# Reading a Nanobody Interface on a Repeat Protein

A single lysine on the target draws in much of this interface: aromatic rings lie against it, a glutamate pairs with its charge, and a leucine packs beside it. The target is a tetratricopeptide TPR_1 repeat-containing protein from Nostocales, and the sequence shown may be only one domain of it. Such repeats are pairs of helices that often serve as docking surfaces for other proteins. The binder is a nanobody. Everything here, structures and outcomes alike, is computed, and no experiment has tested it.

Target sequence: MGDDQAAIADYNQALKINPNSDLAYKNRGVARSALGDKQGAIADYNQALKINPNDAEAYGNRGNARFALGDKQGAIADWKKAADLFREQGKTRLYQKALDLIRDLETSSLK

Starting binder sequence: QVQLQESGGGLVQAGGSLRLSCAASGRTSSIYYMGWFRKAPGKEREFVAAISLRGGSTYYADSVKGRFAFSRDNAKNTVYLQMNSLKPEDTAVYYCVAEKVPLLSDNDFSEYYYWGQGTQVTVSS

Predicted structure:
């Protein structure tokens, strides 16, 4: 918890210096999600994707945050987009993980 | 918080086997994935393997596929990594990790994970 707050402060400072850093937005989103701030995480992923619309990790992690908020349709859409991009990039492990998340949601293995 | 306790490291001759275990305690109901990273001298930390605690799917780095195998004991919140056909290149400190949230990322940023203390695996030629 304290390490996540410190990470957020570091990314806030990085974004003051370079407000166009898709990486800083994405990483702040992960830290916010870990603290339970799912809406803030989604906002950061949205900014990362505005800057880099081919960021498979940002789509995938936004899907996870959307799922946590009960947006199952949004989560599936994001996970499908992440899977397509991971496949194109040859990232087979992450492609399979995204497909497993979709399958687990569709079979009610996820809550 | 989640605490991770590794065991099973040690010294083994090339071609040998070890089984690592990692037990999770604390607020474990939020953990969807557990796994292992390793750090060898002079190398960056690298992903080794992970398992989904919900669906049971396993994921391996290419360098260990076919040699390392996961299993788990859900009743004990414990995962096991069976390491077979060990090579000197597998020598490293192995860290058990748990994803703080489900992640679709290869990054080893420490803020993404809960970390164990590490266990040394040494493979002699």
């Amino acid at each position: 918890m304290g390490d996540d707050q410190a990470a957020i402060a570091d990314y806030n400072q990085a974004l003051k210096i370079n407000p166009n850093s898709d990486l800083a937005y994405k990483n702040r989103g992960v830290a916010r999600s870990a603290l339970g701030d799912k809406q803030g995480a989604i906002a950061d992923y949205n900014q990362a994707l505005k800057i880099n619309p081919n960021d498979a990790e940002a789509y995938g992690n936004r899907g996870n945050a959307r799922f946590a908020l009960g947006d199952k349709q949004g989560a599936i859409a994001d996970w499908k987009k992440a899977a397509d991009l991971f496949r194109e990039q040859g990232k087979t492990r992450l492609y399979q993980k995204a497909l497993d998340l979709i399958r687990d949601l569709e079979t009610s293995s996820l809550k | 918080q989640v605490q991770l306790q590794e065991s099973g490291g040690g010294l083994v001759q090339a071609g040998g086997s070890l089984r690592l275990s990692c037990a999770a305690s604390g607020r474990t109901s939020s953990i969807y994935y557990m796994g292992w990273f390793r750090k060898a001298p002079g190398k960056e930390r690298e992903f080794v393997a992970a398992i989904s605690l919900r669906g049971g799917s396993t994921y391996y780095a290419d360098s260990v596929k076919g040699r390392f195998a996961f299993s788990r004991d859900n009743a004990k919140n414990t995962v096991y990594l069976q390491m077979n056909s060990l090579k000197p290149e597998d020598t490293a400190v192995y860290y058990c990790v748990a994803e703080k949230v489900p992640l679709l990322s290869d990054n080893d940023f420490s803020e993404y994970y809960y970390w164990g203390q590490g266990t040394q695996v040494t493979v002699s030629s």

## The lysine and its surroundings

The lysine is target Lys97. In the starting design, binder Tyr33 (CDR1) and Tyr59 (CDR2) pack on it, CDR3 Glu99 forms a salt bridge with it, and the backbone of CDR3 Leu103 hydrogen-bonds to it. Leu104, also in CDR3, reaches a largely nonpolar pocket lined by target Gly60, Phe86, Lys97, Ala98 and Leu101. Around this core, binder Ser57 and Tyr59 hydrogen-bond to target Asp100, and binder Asp106 pairs with target Arg93. This design is the first incumbent, and each variant below is compared with the incumbent of its moment.

## CDR1 and CDR2 beside Lys97

For the Y32R/Y33D variant, binding to the target probably deteriorates, and by a large margin. In the incumbent, Tyr32 packs on target Leu110 and Tyr33 on Lys97. The variant yields no reliable placement, so its new contacts can't be read. A likely reason is the loss of two aromatic surfaces, though the edits aren't separated. The incumbent stays.

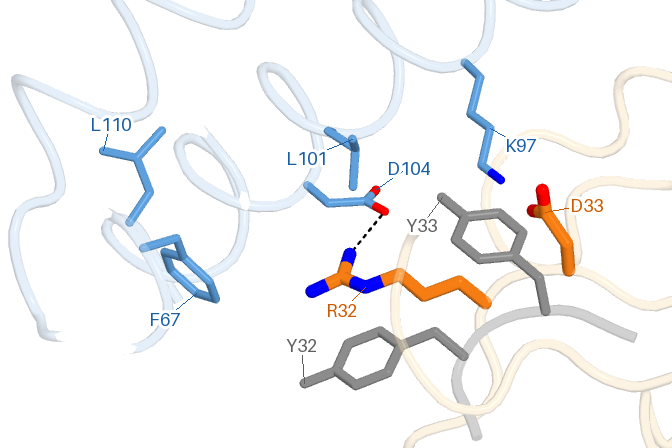
Close-up of Y32R/Y33D, with old side chains gray, new ones orange, and target residues Phe67, Lys97, Leu101, Asp104 and Leu110 blue. Dashes in these pictures mark polar contacts in a single prediction; only those that persist from model to model count as bonds in the text.

The Y59K substitution is predicted to reduce affinity for the target greatly. Tyr59 packs on target Arg93, Gln96 and Lys97 and hydrogen-bonds to Asp100. With lysine there, the binder has no dependable pose. Lysine lacks the flat ring that covers these side chains, which plausibly accounts for the drop. The incumbent is kept.

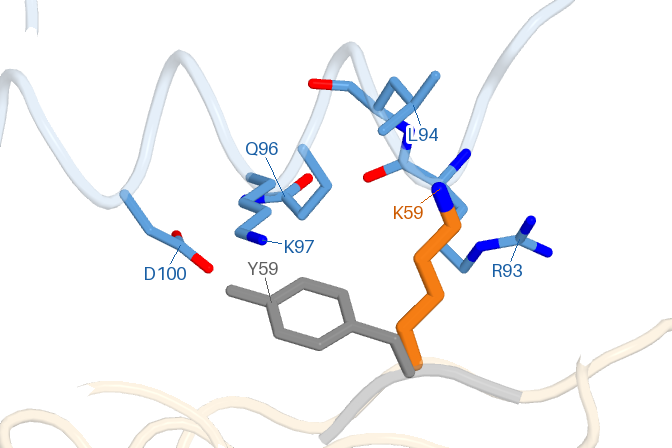
Close-up of Y59K, laid onto the earlier pose, near target Arg93, Leu94, Gln96, Lys97 and Asp100.

Our model suggests that S57F/D106K strongly hinders recognition of the target. Ser57, in CDR2, hydrogen-bonds to target Asp100, while Asp106 holds a salt bridge with target Arg93. No trustworthy pose emerges for the pair. Reversing the charge at 106 would set lysine against arginine, a plausible cause, but the phenylalanine may share the blame. The incumbent remains in place.

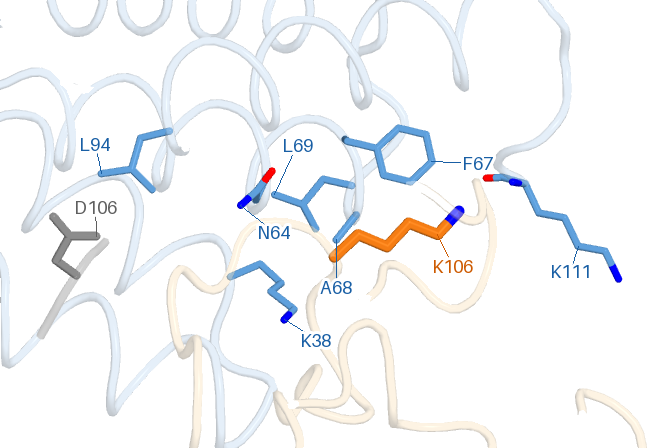
Close-up of D106K, laid onto the earlier pose, with target Lys38, Asn64, Phe67, Ala68, Leu69, Leu94 and Lys111.

With Y33W/N107D in place, the target is predicted to be engaged far worse than by the incumbent. Tyr33 packs on Lys97, and CDR3 Asn107 only grazes target Asn27 and Glu57. Again the model can't settle the complex. The bulkier ring at 33 or a new negative charge near Glu57 could be responsible; this variant can't tell them apart. The incumbent carries on.

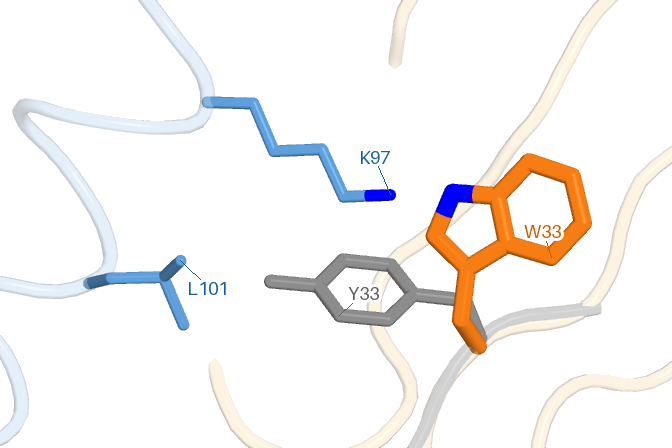
Close-up of Y33W, laid onto the earlier pose, with target Lys97 and Leu101.

## The CDR3 stretch from 102 to 104

With L104T in place, the binder appears to underperform the incumbent by a wide margin, as predicted. Leu104 is the side chain in the nonpolar pocket, and its backbone also hydrogen-bonds to target Asn61. The variant has no well-defined pose. Threonine is smaller and more polar, so it probably fills the pocket poorly. This is a single edit, so the predicted loss belongs to it. The incumbent stands.

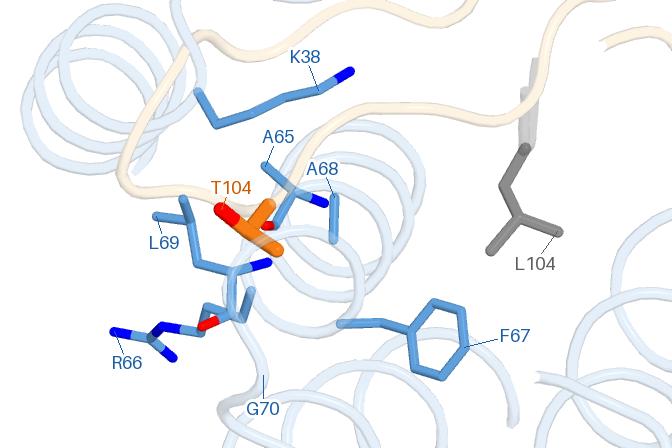
Close-up of L104T, laid onto the earlier pose, with target Lys38, Ala65, Arg66, Phe67, Ala68, Leu69 and Gly70.

Here's what L103S does to this binder: it lowers predicted affinity, plainly though not drastically. The contact listed for Leu103 is a hydrogen bond from its backbone to Lys97, which a serine could in principle also make. The variant's pose is too uncertain to check. Losing nonpolar surface may matter, but the contacts alone don't settle it. The incumbent is unchanged.

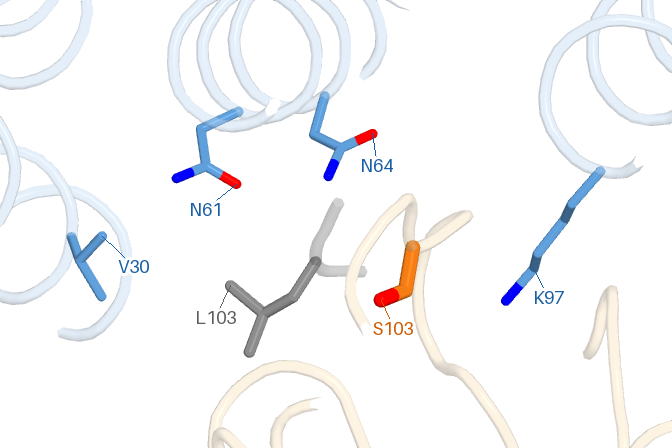
Close-up of L103S, with target Val30, Asn61, Asn64 and Lys97.

For the P102L variant, binding to the target probably improves. The backbone hydrogen bond from position 102 to target Asn64 survives, and the new leucine also packs on Asn64 and Leu101. Nearby, Tyr32 now packs on target Phe67, Tyr112 on Ala31 and Asp106 on Lys91, while Ser105 no longer packs on Glu57. The added nonpolar surface is a sensible explanation. P102L is carried forward in the new incumbent.

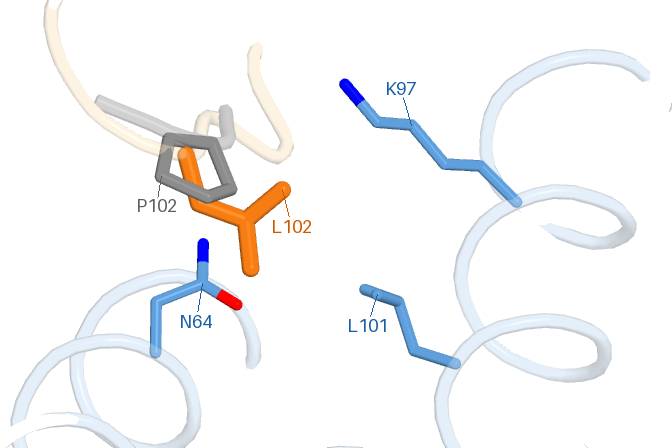
Close-up of P102L, with target Asn64, Lys97 and Leu101.

## The CDR2 turn and the tip of CDR3

The S57G/N107L substitution is predicted to enhance affinity for the target. Ser57 gives up its hydrogen bond to Asp100, and Gly57 makes only slight contact with Asp100 and Arg103. Tyr33, however, now hydrogen-bonds to Asp100, the backbone of Ser105 bonds to Arg93, and Phe109 packs on Val30. Leu107 itself merely brushes Arg93, and Asp106 stops packing on Lys91 and Leu94. The gain may come from this rearrangement, and neither edit can be credited alone. Both join the incumbent.

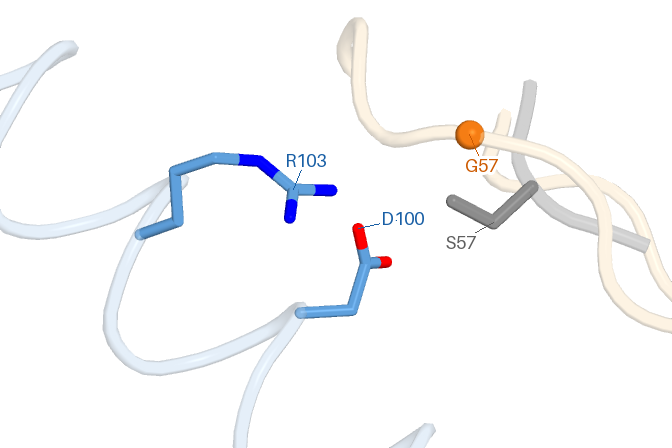
Close-up of S57G, with target Asp100 and Arg103.

Our model suggests that E99D/S105N hinders recognition of the target severely. Glu99 forms the salt bridge with Lys97; Ser105 hydrogen-bonds to target Asn61 and, through its backbone, to Arg93. The variant has no pose worth interpreting. Aspartate keeps the charge but is shorter, so it may reach Lys97 less well, while the larger asparagine could also disturb its surroundings. The incumbent holds.

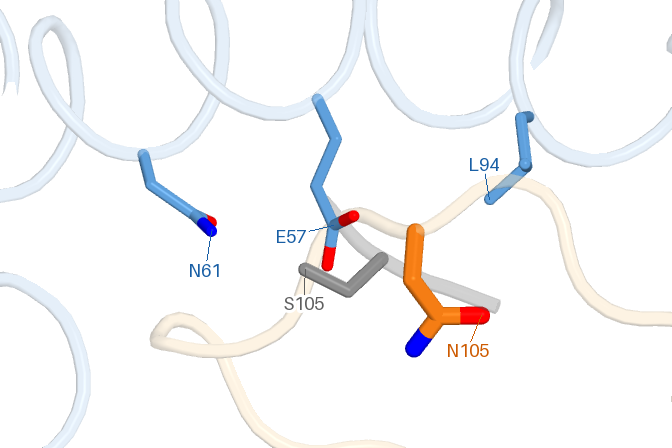
Close-up of S105N, with target Glu57, Asn61 and Leu94.

With G55S/D108S in place, the target is predicted to be engaged better than by the incumbent. Gly55, in CDR2, has only a light touch on target Asp104; Ser55 packs on Asp104 and hydrogen-bonds to Asp100. Position 108, in CDR3, has no lasting target contact before or after. Elsewhere, framework Phe37 begins to pack on Arg93, and Asp106 loses a salt bridge with Lys91. The new polar contacts at 55 offer a likely reason, although D108S is never tested apart. Both edits are carried forward.

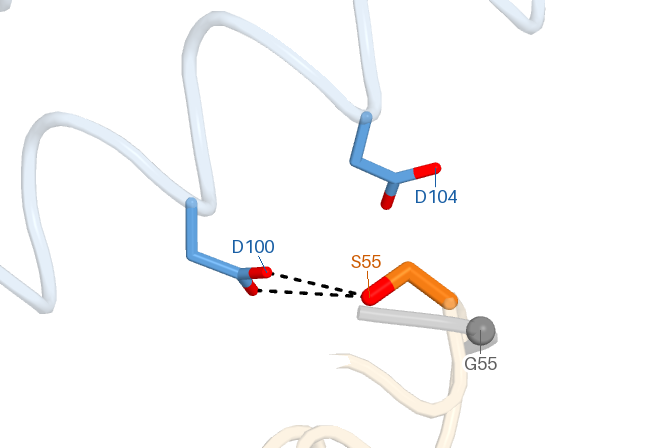
Close-up of G55S, with target Asp100 and Asp104.

## Aromatic and leucine contacts across the loops

With Y32R/Y59M/L102Y in place, the binder appears to underperform the incumbent badly in the prediction. Tyr32 packs on Phe67, Tyr59 on Gln96 and Lys97, and Leu102 on Asn64 and Leu101. No firm pose replaces these contacts. Two aromatic rings disappear from positions that use them, a probable factor, but three simultaneous edits can't be ranked. The incumbent survives.

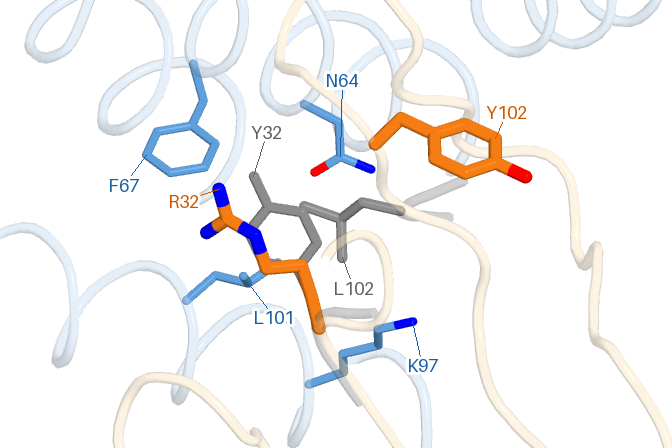
Close-up of Y32R and L102Y, laid onto the earlier pose, with target Asn64, Phe67, Lys97 and Leu101.

Here's what L104S/L107A does to this binder: it lowers predicted affinity by a large amount. Ser104 has no lasting contact with the target, where Leu104 filled the pocket. Ala107 lightly touches Asn64 instead of Arg93. The whole pose moves, and Tyr33 loses its packing on Asp100 and Leu101, as Phe37 does on Arg93. Serine is probably too small and polar for the pocket, though L107A may contribute. The incumbent stays.

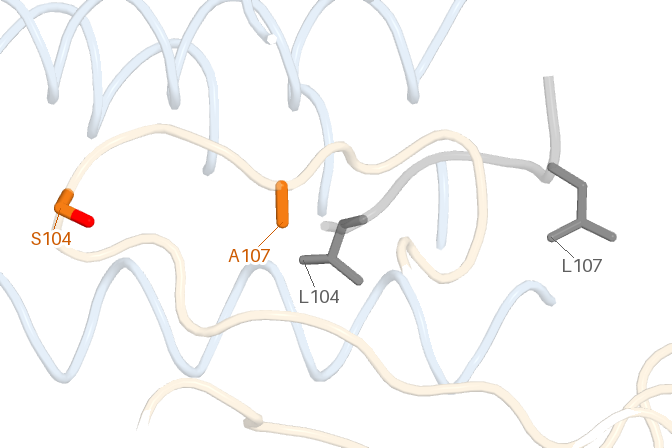
Close-up of L104S/L107A, with the earlier binder laid onto the new pose and no target residue close enough to be drawn.

For the Y59E/L102T/L103D variant, binding to the target probably deteriorates sharply. The incumbent packs Tyr59 on Gln96 and Lys97, Leu102 on Asn64 and Leu101, and Leu103 on Val30. The replacements are all polar or charged, and the model finds no convincing arrangement for them. Lost nonpolar and aromatic surface is the simplest reading, with no way to apportion it. The incumbent is retained.

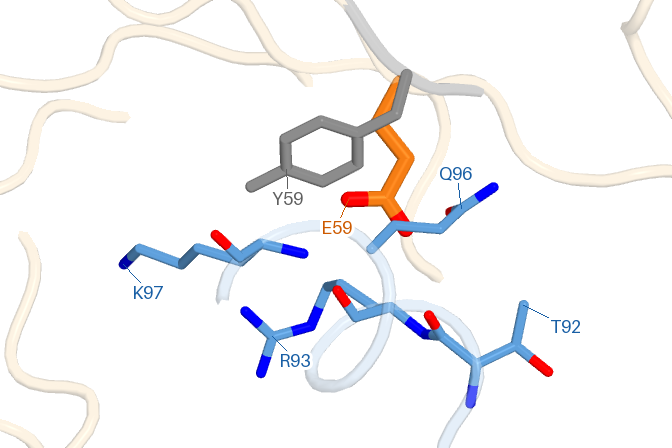
Close-up of Y59E, laid onto the earlier pose, with target Thr92, Arg93, Gln96 and Lys97.

## The pocket and its rim

The L104F substitution is predicted to reduce affinity for the target, a plain loss rather than a large one. Phe104 keeps every pocket contact of Leu104, including the backbone hydrogen bond to Asn61, and adds packing on Asn64, Trp79 and Leu94. Meanwhile Ser105 loses its hydrogen bond to Asn61, and Phe109 its packing on Val30. The larger ring may crowd its neighbors, so more contact at one residue need not help overall. The incumbent stays.

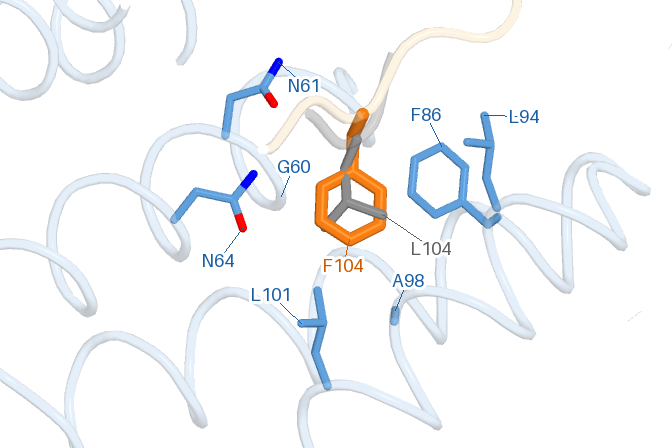
Close-up of L104F, with target Gly60, Asn61, Asn64, Phe86, Leu94, Ala98 and Leu101.

Our model suggests that D106G/L107D hinders recognition of the target, again plainly. Asp106 sits near Glu57, a like charge, yet its backbone hydrogen-bonds to that residue, and Gly106 keeps this bond. Asp107 gains a salt bridge with Arg93, and Tyr59 gains contacts with Asp100. Against that, Tyr33 stops packing on Asp100 and Phe37 on Arg93. On balance, these contacts don't clearly explain the result. The incumbent persists.

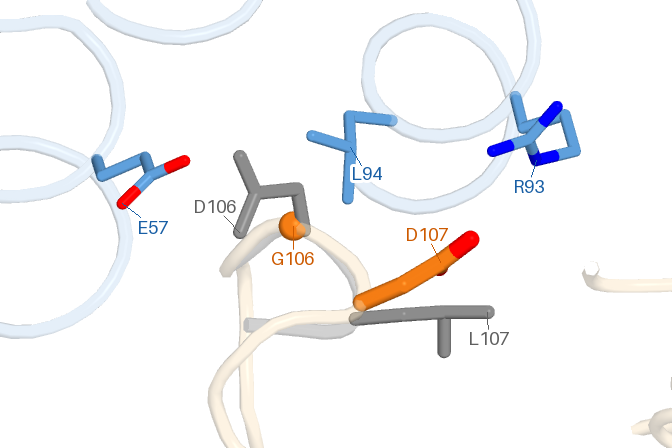
Close-up of D106G/L107D, with target Glu57, Arg93 and Leu94.

With S55R/Y59F/L103H in place, the target is predicted to be engaged far worse than by the incumbent. Arg55 forms salt bridges with Asp100 and Asp104, but lies close to the like-charged Arg103. Phe59 packs only on Gln96, no longer on Lys97, and His103 packs on Asn64 instead of Val30. The pose shifts, and packing by Tyr33, Phe37 and Val101 is lost. The new salt bridges apparently don't repay that disruption. The incumbent remains.

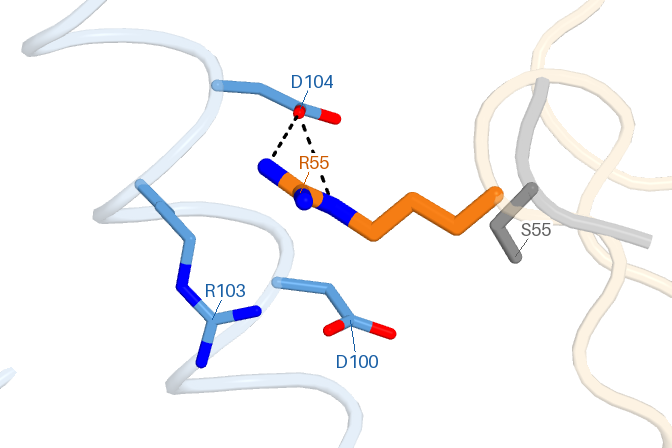
Close-up of S55R, with the earlier binder laid onto the new pose, near target Asp100, Arg103 and Asp104.

With D106G/Y112F in place, the binder appears to underperform the incumbent by far, according to the prediction. Tyr112, late in CDR3, hydrogen-bonds to target Asp4 and packs on Val30 and Ala34. The variant's placement is unresolved. Phenylalanine lacks the hydroxyl and so can't make that side-chain hydrogen bond, a plausible cost, but D106G changes at the same time. The incumbent is kept.

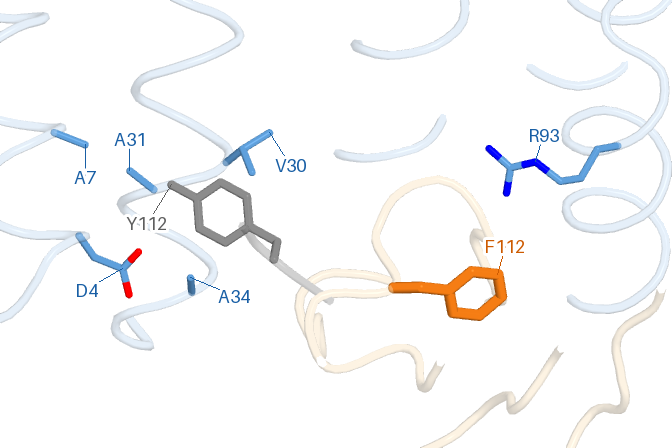
Close-up of Y112F, laid onto the earlier pose, with target Asp4, Ala7, Val30, Ala31, Ala34 and Arg93.

Here's what S55F/L104D does to this binder: it lowers predicted affinity heavily. Ser55 contributes a hydrogen bond to Asp100 and packing on Asp104, while Leu104 occupies the pocket. No credible pose is found for the variant. A negative charge is poorly suited to a mostly nonpolar pocket, which probably hurts, though S55F also removes a polar group. The incumbent stands.

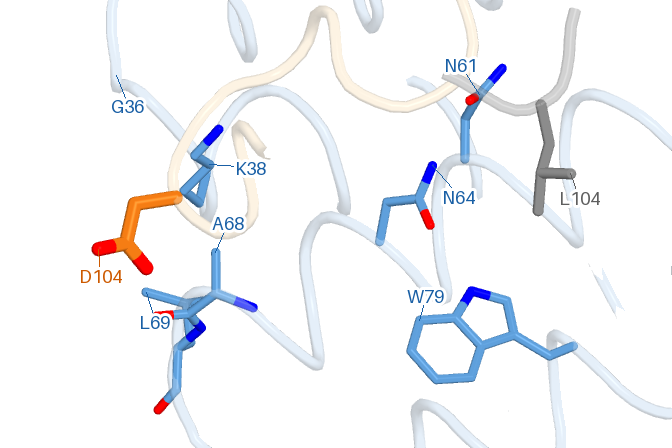
Close-up of L104D, laid onto the earlier pose, with target Gly36, Lys38, Asn61, Asn64, Ala68, Leu69 and Trp79.

## The Val30 flank

For the I31T/V101T/F109L variant, binding to the target probably improves. Position 31, in CDR1, has no lasting target contact with either residue. In CDR3, Val101 packs on Ala34, whereas Thr101 scarcely reaches it; Phe109 packs on Asn27 and Val30, whereas Leu109 keeps only Val30. These contacts become sparser, so they don't explain the gain, and the three edits aren't separated. All three enter the new incumbent.

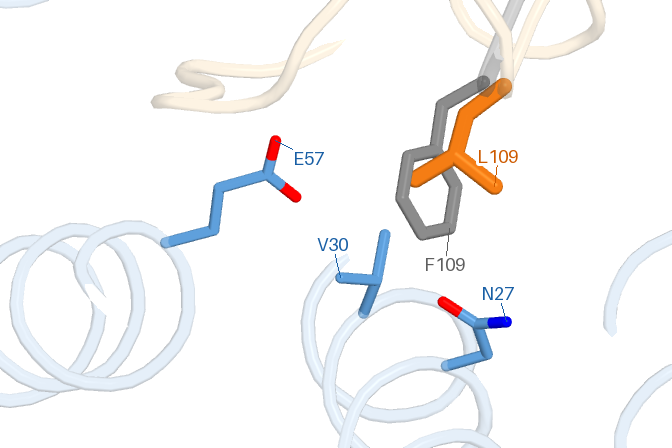
Close-up of F109L, with target Asn27, Val30 and Glu57.

## The assembled interface

This last incumbent is the overall best design, predicted to bind far better than the starting one. It combines P102L, S57G/N107L, G55S/D108S and I31T/V101T/F109L.

Final binder sequence: QVQLQESGGGLVQAGGSLRLSCAASGRTSSTYYMGWFRKAPGKEREFVAAISLRSGGTYYADSVKGRFAFSRDNAKNTVYLQMNSLKPEDTAVYYCVAEKTLLLSDLSLSEYYYWGQGTQVTVSS

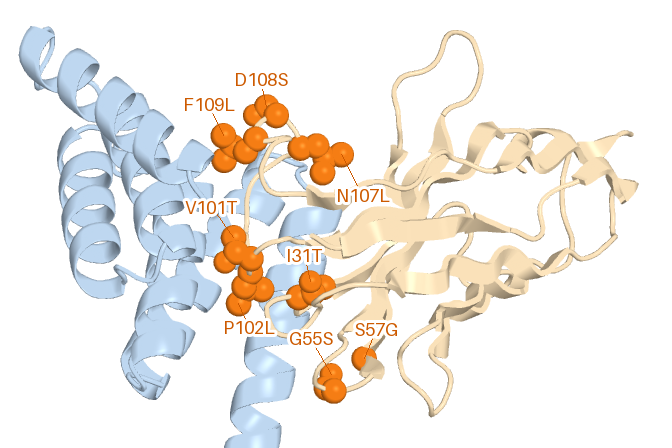
The whole final complex, with the target pale blue, the binder pale orange, and side chains that differ from the start shown as orange spheres.

## What this target wants from a binder

The predictions favor a medium-sized nonpolar side chain at binder position 104, in the pocket formed by target Gly60, Phe86, Lys97, Ala98 and Leu101. Leucine is preferred there: threonine and phenylalanine each fare worse alone, and serine and aspartate fail in company. Leucine is also favored at 103, where serine alone is worse, and at 102, where it improves on proline.

Around Lys97, the predictions favor keeping tyrosine at 59, since lysine alone is much worse there. Tyrosines at 32, 33 and 112 and glutamate at 99 look worth keeping too, but their replacements were tested only alongside other edits. The same doubt covers Asp106.

Toward target Asp100 and Asp104, a small polar serine at 55 belongs to a favorable pair, while arginine and phenylalanine there appear only in losing combinations. Glycine at 57, leucine at 107 and leucine at 109 likewise come from favorable groups, without individual proof.

What to avoid, on these predictions, is a polar, charged or oversized side chain in the 104 pocket, and the loss of the ring at 59. It is also unwise to judge an edit by its new contacts alone: Phe104 and Arg55 both gain some, yet their variants are predicted to bind less well.